# Shaping a nanobody against a bacterial oxidoreductase

The target is a bacterial NADPH-dependent oxidoreductase. The site considered here consists of a β-strand and the helices and loops beside it.

Target sequence: MITIIAGTNRPDANSRKVAHSLLRFYENAGKQAQILDLADLPQEIFLPESYGEKPAGFQPFADSVLASSGLHVVTPEYNGGFPGILKYFIDMLPFPESFEDRPVAFTGVAAGMFGALRPVEQLQQIFAYRNAHIYPSRVFIMKVNDVLNDAGELDDAEIAGRLKEQSEGFAAFVAQLNKK

The binder is a 125-residue nanobody with three variable loops, CDR1, CDR2 and CDR3.

Starting sequence: QVQLQESGGGTVQPGGSLKLSCSAAPESISNIATMGWFRQAPGQEREFVAGILWLVGTTYYADSVKGRFTISRDNAMNAVYLQMNSVKAEDTAVYYCAAARVVSIRLREGDAYYWGQGTQVTVSS

Computed backbone of the complex, before any changes:
Amino acid sequence: MITIIAGTNRPDANSRKVAHSLLRFYENAGKQAQILDLADLPQEIFLPESYGEKPAGFQPFADSVLASSGLHVVTPEYNGGFPGILKYFIDMLPFPESFEDRPVAFTGVAAGMFGALRPVEQLQQIFAYRNAHIYPSRVFIMKVNDVLNDAGELDDAEIAGRLKEQSEGFAAFVAQLNKK
Amino acid sequence: QVQLQESGGGTVQPGGSLKLSCSAAPESISNIATMGWFRQAPGQEREFVAGILWLVGTTYYADSVKGRFTISRDNAMNAVYLQMNSVKAEDTAVYYCAAARVVSIRLREGDAYYWGQGTQVTVSS
Repeated sequence: MITIIAGTNRPDANSRKVAHSLLRFYENAGKQAQILDLADLPQEIFLPESYGEKPAGFQPFADSVLASSGLHVVTPEYNGGFPGILKYFIDMLPFPESFEDRPVAFTGVAAGMFGALRPVEQLQQIFAYRNAHIYPSRVFIMKVNDVLNDAGELDDAEIAGRLKEQSEGFAAFVAQLNKK
Repeated sequence: QVQLQESGGGTVQPGGSLKLSCSAAPESISNIATMGWFRQAPGQEREFVAGILWLVGTTYYADSVKGRFTISRDNAMNAVYLQMNSVKAEDTAVYYCAAARVVSIRLREGDAYYWGQGTQVTVSS
């Protein structure tokens, strides 16, 4: 099971729409995938006491990460970085077992010209610190509003081709690492 | 495409029990993250009842059914069940099985990708 993390809680986010496109690419490649939506996180994770005792409502999200054979993080760029909710989610996950030896791929999504390059590089550093297996092929979706149709589907053959290639390559990377 | 088939609806007395079943076609199950039950009483909006995360088995309930209803799964049969105990008149509704591809502790109607046809549950003396 590959878990696609939609890396924001913003309503109608383009990163969620891209996560649904990735889900279809994994399905078409014959791979099991699911979406983890940060909009559904319990708001109690923001309380100071949650560092010592995590909310019960967080456990299903942590369990889904722990049960995943690989993670595919989709992030927008907010103020030159990834969204604060994504960092909070990362900080609440059990360590090291959520990260250590876990394959992870990254896709950036932005309205601007850099496709969330900065957030992706920041996240690569965070996951590498925790000994995740970083899949090197990244996709940066620039001017995302120009490549999504009204149904939230990719309407650009080049971007769709890059995501298809990334998802297939990541699935093979995950499978290769599990053969040990 | 997931195709969901509900069964087990019927008439039950207040305080009684009923078990609903929902099965999915085998080719469909690989793409399901959450399965659950919604219900709609006449003149009401459809409301969440119970959900289960398919991979990890974690269950969730609406406050109105906690302690009375139990959701369970059978991965071998590609099925989910709703055991309804201590039923009340307000439990009278059409019950719908739903499946989603989103991990959620609150299965939202808008996240439900597939729906069954519905099965009637009537609680009457």

The structures and the effects of every swap are computed predictions, not measurements. Residues are numbered sequentially along each chain, not by an antibody scheme. Each variant is made from, and compared with, the best design so far, called the parent sequence.

## The CDR3 loop and its neighbours

The first variant is R101D/V103Y/I105L, all in CDR3. The starting nanobody cannot be placed reliably on the target, so its residues have no assignable partners. The variant is predicted to bind the target worse. It too lacks a reliable placement, so the contacts cannot tell us whether the charge reversal or the altered side-chain shapes matter.

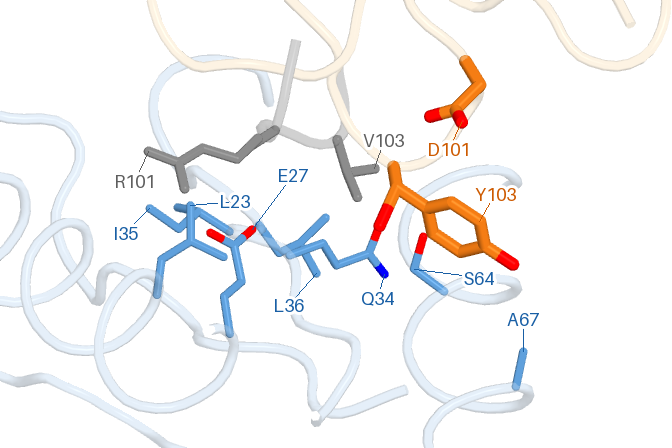
V103Y and R101D, with old side chains in gray, new ones in orange, and target residues including Leu23, Glu27, Gln34 and Ser64 in blue. Throughout, dashed lines are the polar contacts of just the one model drawn; some don't hold up in repeat predictions, and the text doesn't count them.

A33T/S104E/I105T/R108I adds two threonines and makes CDR3 more negative. Predicted engagement of the target wanes, and no dependable contacts emerge to explain why.

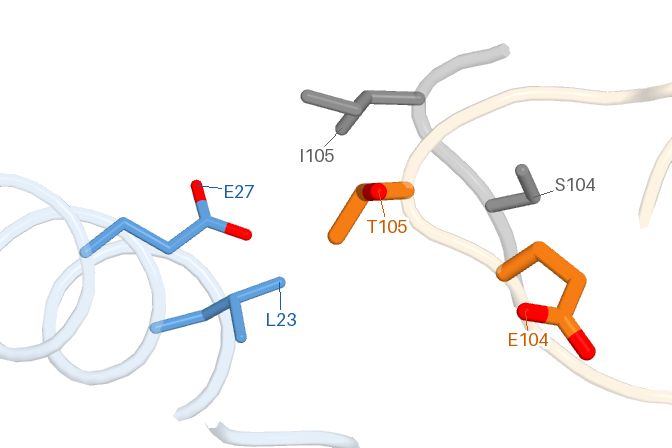
I105T and S104E near target Leu23 and Glu27, with the old binder laid onto the new pose.

N31Y/V103L/S104K puts an aromatic ring in CDR1, and a longer aliphatic side chain and a positive charge in CDR3. This binder underperforms the parent sequence in the prediction, and its position stays uncertain. Both charges at 104 have now appeared in poorer variants, though neither alone.

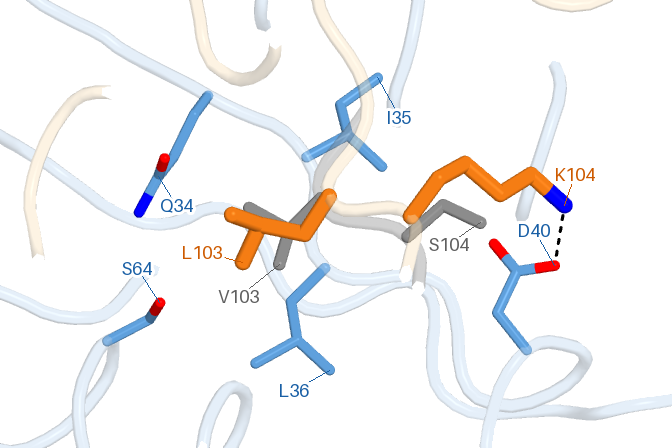
V103L and S104K with target Gln34, Ile35, Leu36, Asp40 and Ser64.

N31H/T58Y/V103L/R108Y introduces a ring into each loop and repeats the leucine at 103. All told, the variant is expected to bind more weakly. Its geometry is too uncertain to suggest a cause.

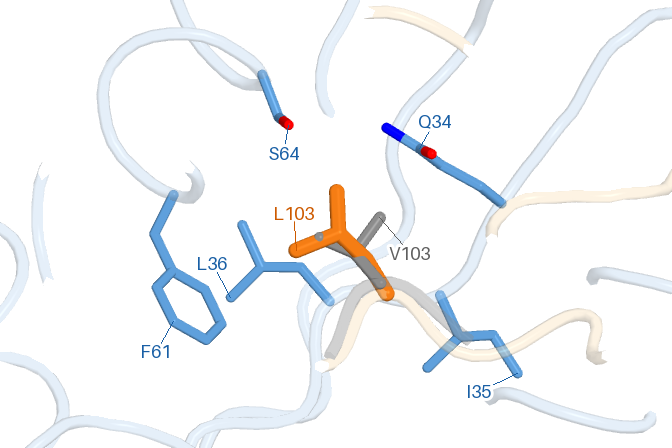
V103L among target Gln34, Ile35, Leu36, Phe61 and Ser64.

L55I/V103L/I105G/R108N reshapes two aliphatic residues, removes the side chain at 105 and neutralises 108. The modelled variant binds worse, again without a settled orientation. Glycine may loosen CDR3, and V103L is common to three losses, but neither swap is isolated.

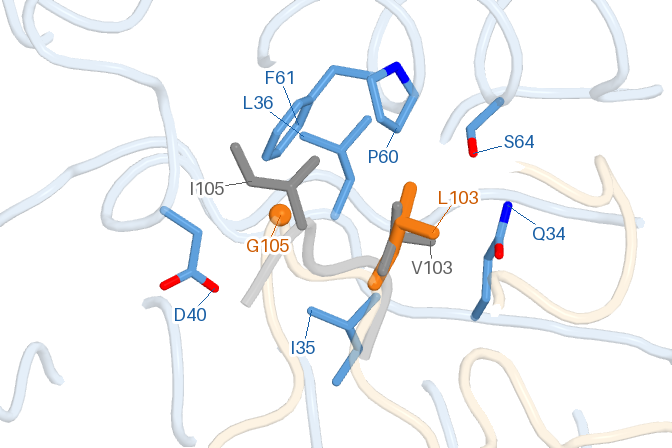
V103L and I105G with target residues including Ile35, Asp40, Pro60 and Phe61.

L55F/T58L/I105T makes CDR2 more hydrophobic and position 105 more polar. Computed engagement falls off, with no trustworthy interface to interpret. The starting design remains the parent sequence.

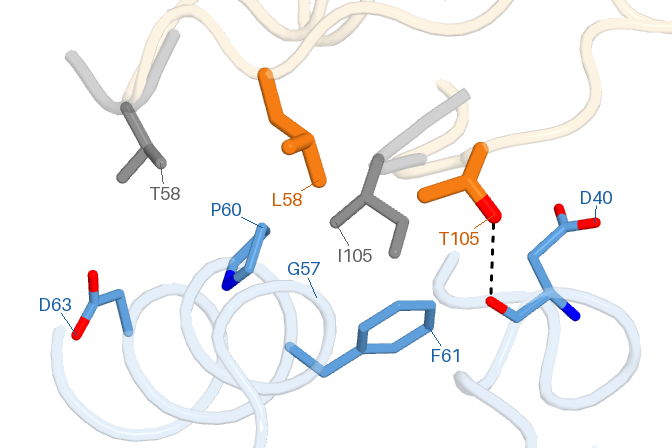
I105T and T58L with target Asp40, Gly57, Pro60, Phe61 and Asp63.

I29L/N31F/I105Y/A112V combines two modest aliphatic swaps with new aromatic rings in CDR1 and CDR3. This binder is predicted to outbind the parent sequence, and all four swaps are carried forward.

The nanobody now adopts a well-defined position. Its Tyr105 lies against target Pro42, Gly57, Pro60 and Phe61, a surface suited to a ring because prolines and phenylalanine offer nonpolar faces and glycine leaves room. Binder Phe31 rests on target Glu27, Lys31 and Gln32, whose polar tips sit on hydrocarbon stems. Binder Leu29 and Val112 make no consistent contact, so the rings are the likelier contributors, although the four swaps cannot be separated.

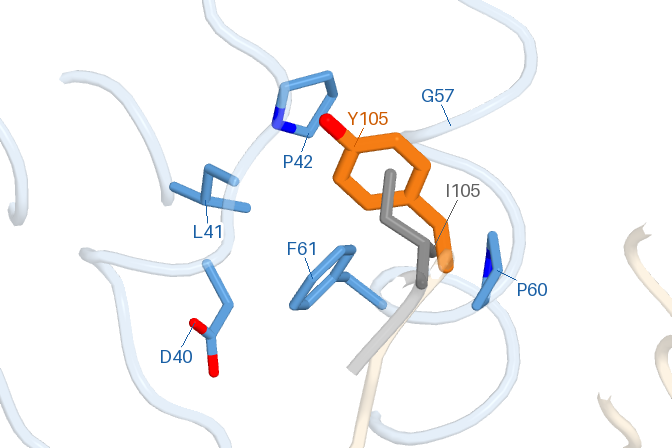
I105Y with target Asp40, Leu41, Pro42, Gly57, Pro60 and Phe61.

## CDR1 and CDR2 against the helices

F31Y/L53I/T58G alters three contacts of the new parent sequence. Binder Phe31 sits by target Glu27, binder Leu53 and Thr58 both lean on target Pro60, and Thr58 hydrogen-bonds to target Asp63. The variant is predicted to bind worse, and its placement becomes uncertain. Glycine cannot supply threonine's packing or hydroxyl, which may account for part of the loss.

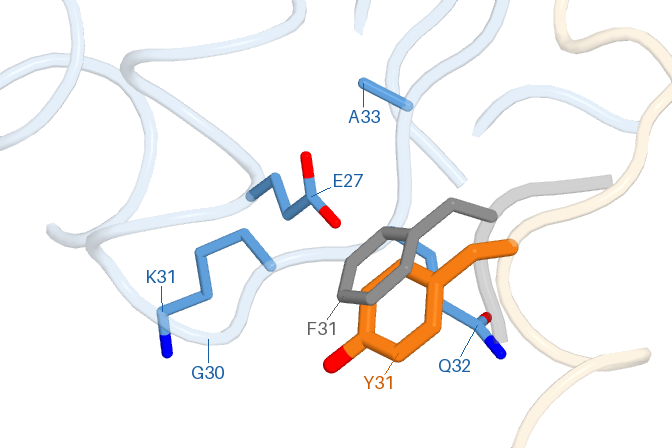
F31Y beside target Glu27, Gly30, Lys31, Gln32 and Ala33.

S30K/L53I/Y60H repeats the swap at 53 and changes two marginal contacts: binder Ser30 grazes target Gln32, and binder Tyr60 grazes target Pro60. Modelled engagement weakens, and no new contacts can be assigned. L53I appears in both of these losses, so branching close to the backbone may fit poorly there, though its companions could equally be responsible.

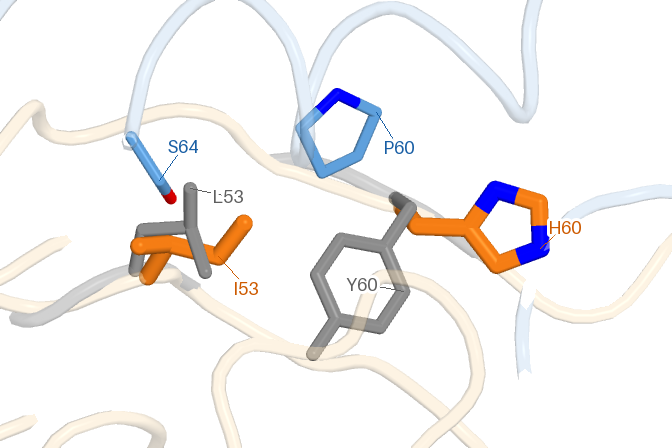
L53I and Y60H near target Pro60 and Ser64, with the variant laid onto the earlier design's pose.

F31H/T58R/Y105L replaces the ring by target Glu27, the hydroxyl bonded to Asp63 and the ring between Pro42 and Pro60. In the prediction, this binder falls far short of the parent sequence and loses its defined orientation. Histidine is more polar than phenylalanine, arginine is much longer than threonine, and leucine lacks a flat face, so several contacts probably suffer together.

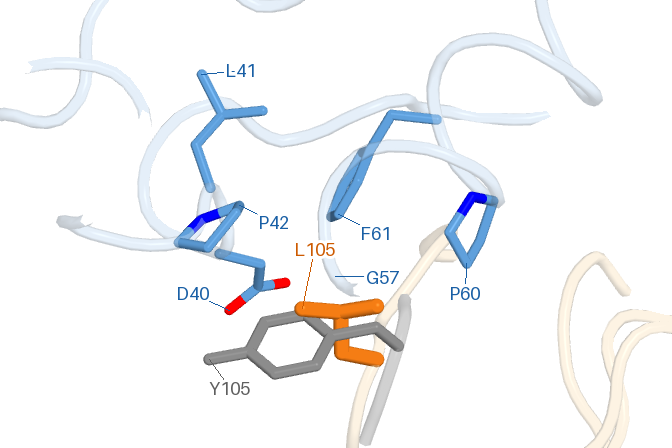
Y105L with target residues including Pro42, Gly57, Pro60 and Phe61.

F31L/L53Y/T58N/Y60V changes the same CDR1 ring and the three CDR2 residues around target Pro60. Overall, the variant is expected to bind far more weakly, and it has no clear docking position. Binder Tyr105 is retained, which suggests that this ring cannot secure the interface regardless of the other loops.

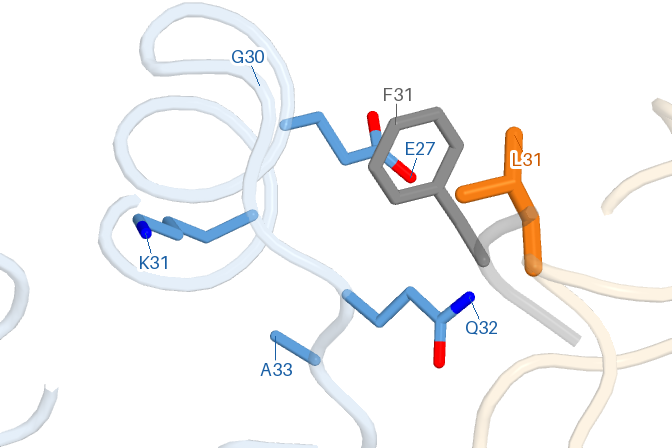
F31L beside target Glu27, Gly30, Lys31, Gln32 and Ala33.

## CDR3 along the target strand

F31D/V103E/Y105G replaces the rings by target Glu27 and Pro42, along with binder Val103. That valine nestles among target Gln34, Pro60, Phe61 and Ser64, while its backbone hydrogen-bonds to the backbone of target Ile35. The variant is computed to bind far worse and cannot be placed reliably. A plausible reading is that it gives up aromatic packing while putting a charge where shedding water is costly.

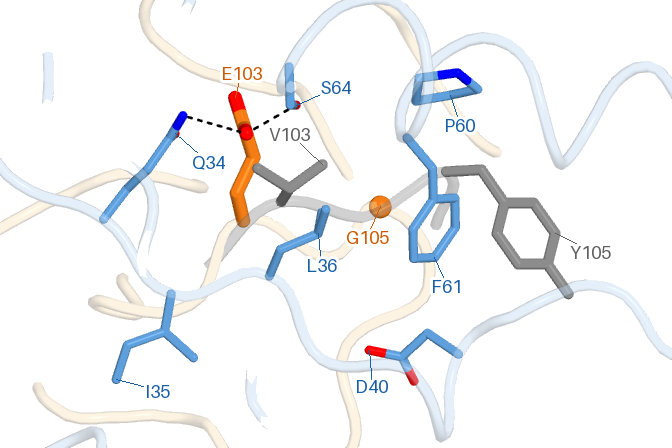
V103E and Y105G with target residues including Gln34, Ile35, Pro60 and Phe61.

A33Q/V103M/R108K changes that valine again, together with binder Ala33, which touches target Gln34, and binder Arg108, which forms a salt bridge with target Asp40. Predicted engagement drops sharply, leaving no dependable contacts. Glutamine and methionine may crowd the strand, and lysine keeps the charge but lacks arginine's reach and planar array of hydrogen-bond donors.

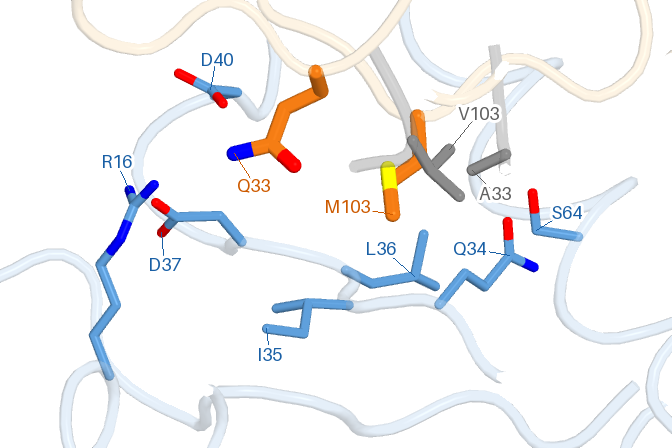
V103M and A33Q with target residues including Gln34, Ile35, Leu36 and Ser64.

L53V/V102F/Y105F/R108Y alters the binder's Leu53 on target Pro60, Val102 on target Ile35, Tyr105 between the prolines and Arg108 at target Asp40. This binder is predicted to underperform the parent sequence by a wide margin, and its orientation is unresolved. Losing the salt bridge and adding bulk beside the strand are both plausible causes, so we cannot conclude that the hydroxyl of Tyr105 is essential.

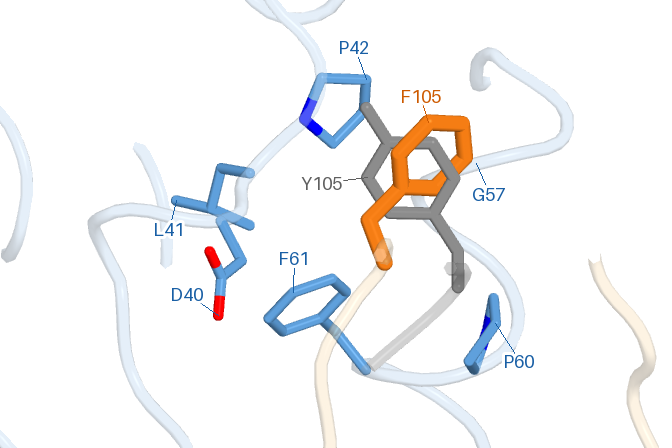
Y105F with target residues including Asp40, Pro42, Pro60 and Phe61.

F31N/V103E/R108N exchanges the ring by target Glu27, the valine against Phe61 and the arginine paired with Asp40. Taken together, the swaps give much weaker modelled binding and no secure placement. Glu103 again accompanies a large loss, and removing the arginine makes CDR3 still more negative, which probably suits this acidic part of the target poorly.

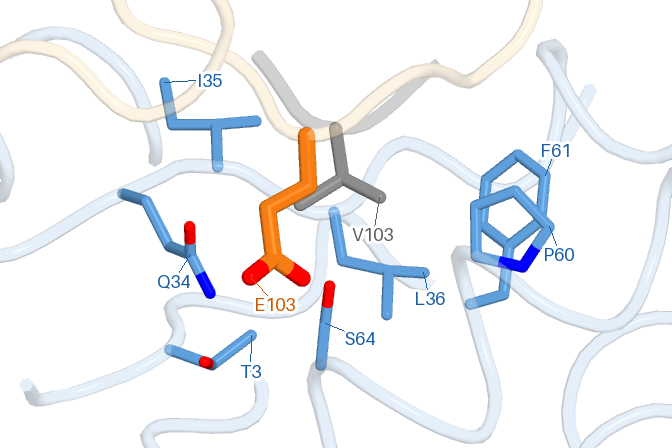
V103E near target Gln34, Leu36, Phe61 and Ser64, with the variant laid onto the earlier design's pose.

T58M/Y60L/V103T changes the hydrogen-bond partner of target Asp63, the tyrosine brushing Pro60 and the valine beside the strand. The variant is predicted to bind far worse, with no reliable interface. Threonine resembles valine in shape but would bring a hydroxyl into largely nonpolar surroundings, and methionine cannot donate the bond to target Asp63. Either could contribute.

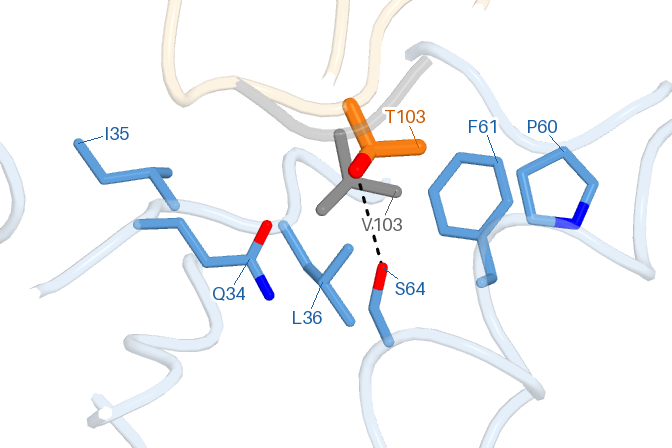
V103T among target Gln34, Ile35, Leu36, Pro60, Phe61 and Ser64.

L53A/V102T/L107I changes the leucine on target Pro60, the valine on target Ile35 and a leucine with no consistent partner. Predicted engagement intensifies greatly, and this variant becomes the parent sequence.

Binder Thr102 keeps the contact with target Ile35, adds one with Asp37 and hydrogen-bonds to Asp40. Binder Ala53 only brushes target Pro60, and binder Ile107 still has no steady partner. Elsewhere, binder Phe31 gains target Leu23, and binder Leu55 gains target Gln32 and Gln34. Meanwhile binder Ala33 leaves target Gln34, and binder Arg101 loses both its contact with target Leu23 and its salt bridge to Glu27.

Threonine probably suits 102 because it preserves valine's shape while offering a hydroxyl to a nearby carboxylate. The smaller residue at 53 may also let the loops settle differently. No variant separates these effects.

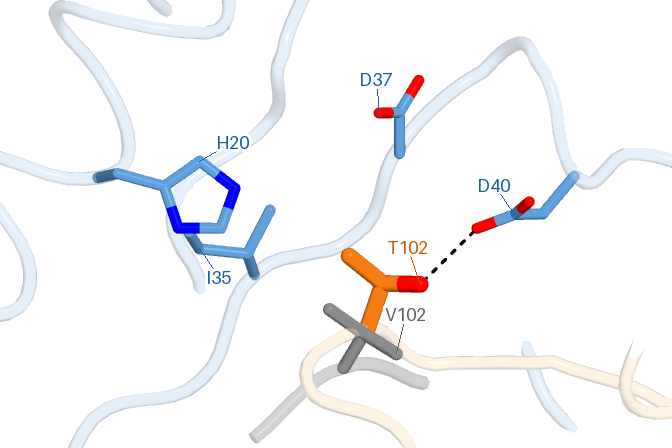
V102T with target His20, Ile35, Asp37 and Asp40.

## The interface as a whole

The best design carries I29L/N31F/L53A/V102T/I105Y/L107I/A112V. It is predicted to bind far better than the starting nanobody, with a confidently modelled interface.

Final sequence: QVQLQESGGGTVQPGGSLKLSCSAAPESLSFIATMGWFRQAPGQEREFVAGIAWLVGTTYYADSVKGRFTISRDNAMNAVYLQMNSVKAEDTAVYYCAAARTVSYRIREGDVYYWGQGTQVTVSS

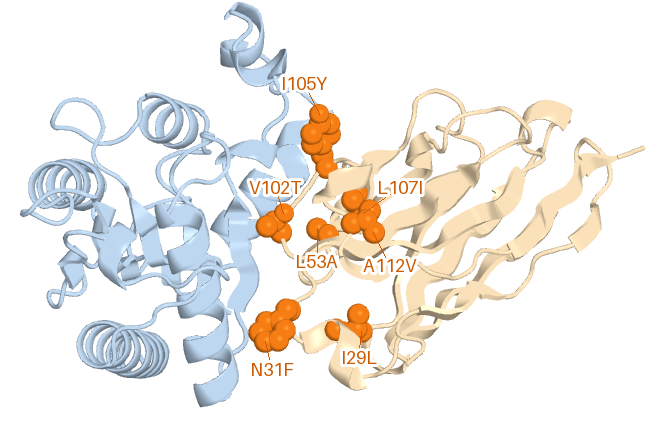
The final complex, with the target in pale blue, the binder in pale orange and side chains that differ from the start as orange spheres.

The predictions favor a CDR3 that lies along the target strand. At binder position 102, they favor a small hydrogen-bond donor facing target Asp40. At 103, a compact, nonpolar valine fits against target Leu36 and Phe61 and pairs its backbone with Ile35. At 105, tyrosine covers the surface formed by target Pro42, Gly57, Pro60 and Phe61. At 108, arginine bonds to target Asp40 and the backbone of Ala39. Binder Asp111 also lies near target Asp40, a possible repulsion that no variant tests.

On the flanks, the favored design sets a hydrophobic ring, Phe31, against target Leu23, Arg24 and Glu27, with binder Arg101 on target His20. In CDR2 it has a small residue at 53, leucine at 55 against target Met1, Gln32 and Gln34, threonine at 58 bonded to target Asp63, and tyrosine at 60 over target Ala56 and Gly57.

The predictions disfavor variants that make 103 larger, polar or charged, replace Phe31 or Tyr105, put a bulky ring at 102, or give up Thr58 or Arg108. Because every variant combines several swaps, these preferences are inferred from combinations. Together they point to close-fitting nonpolar and aromatic side chains on the target's nonpolar patches, with hydrogen-bond donors at its aspartates.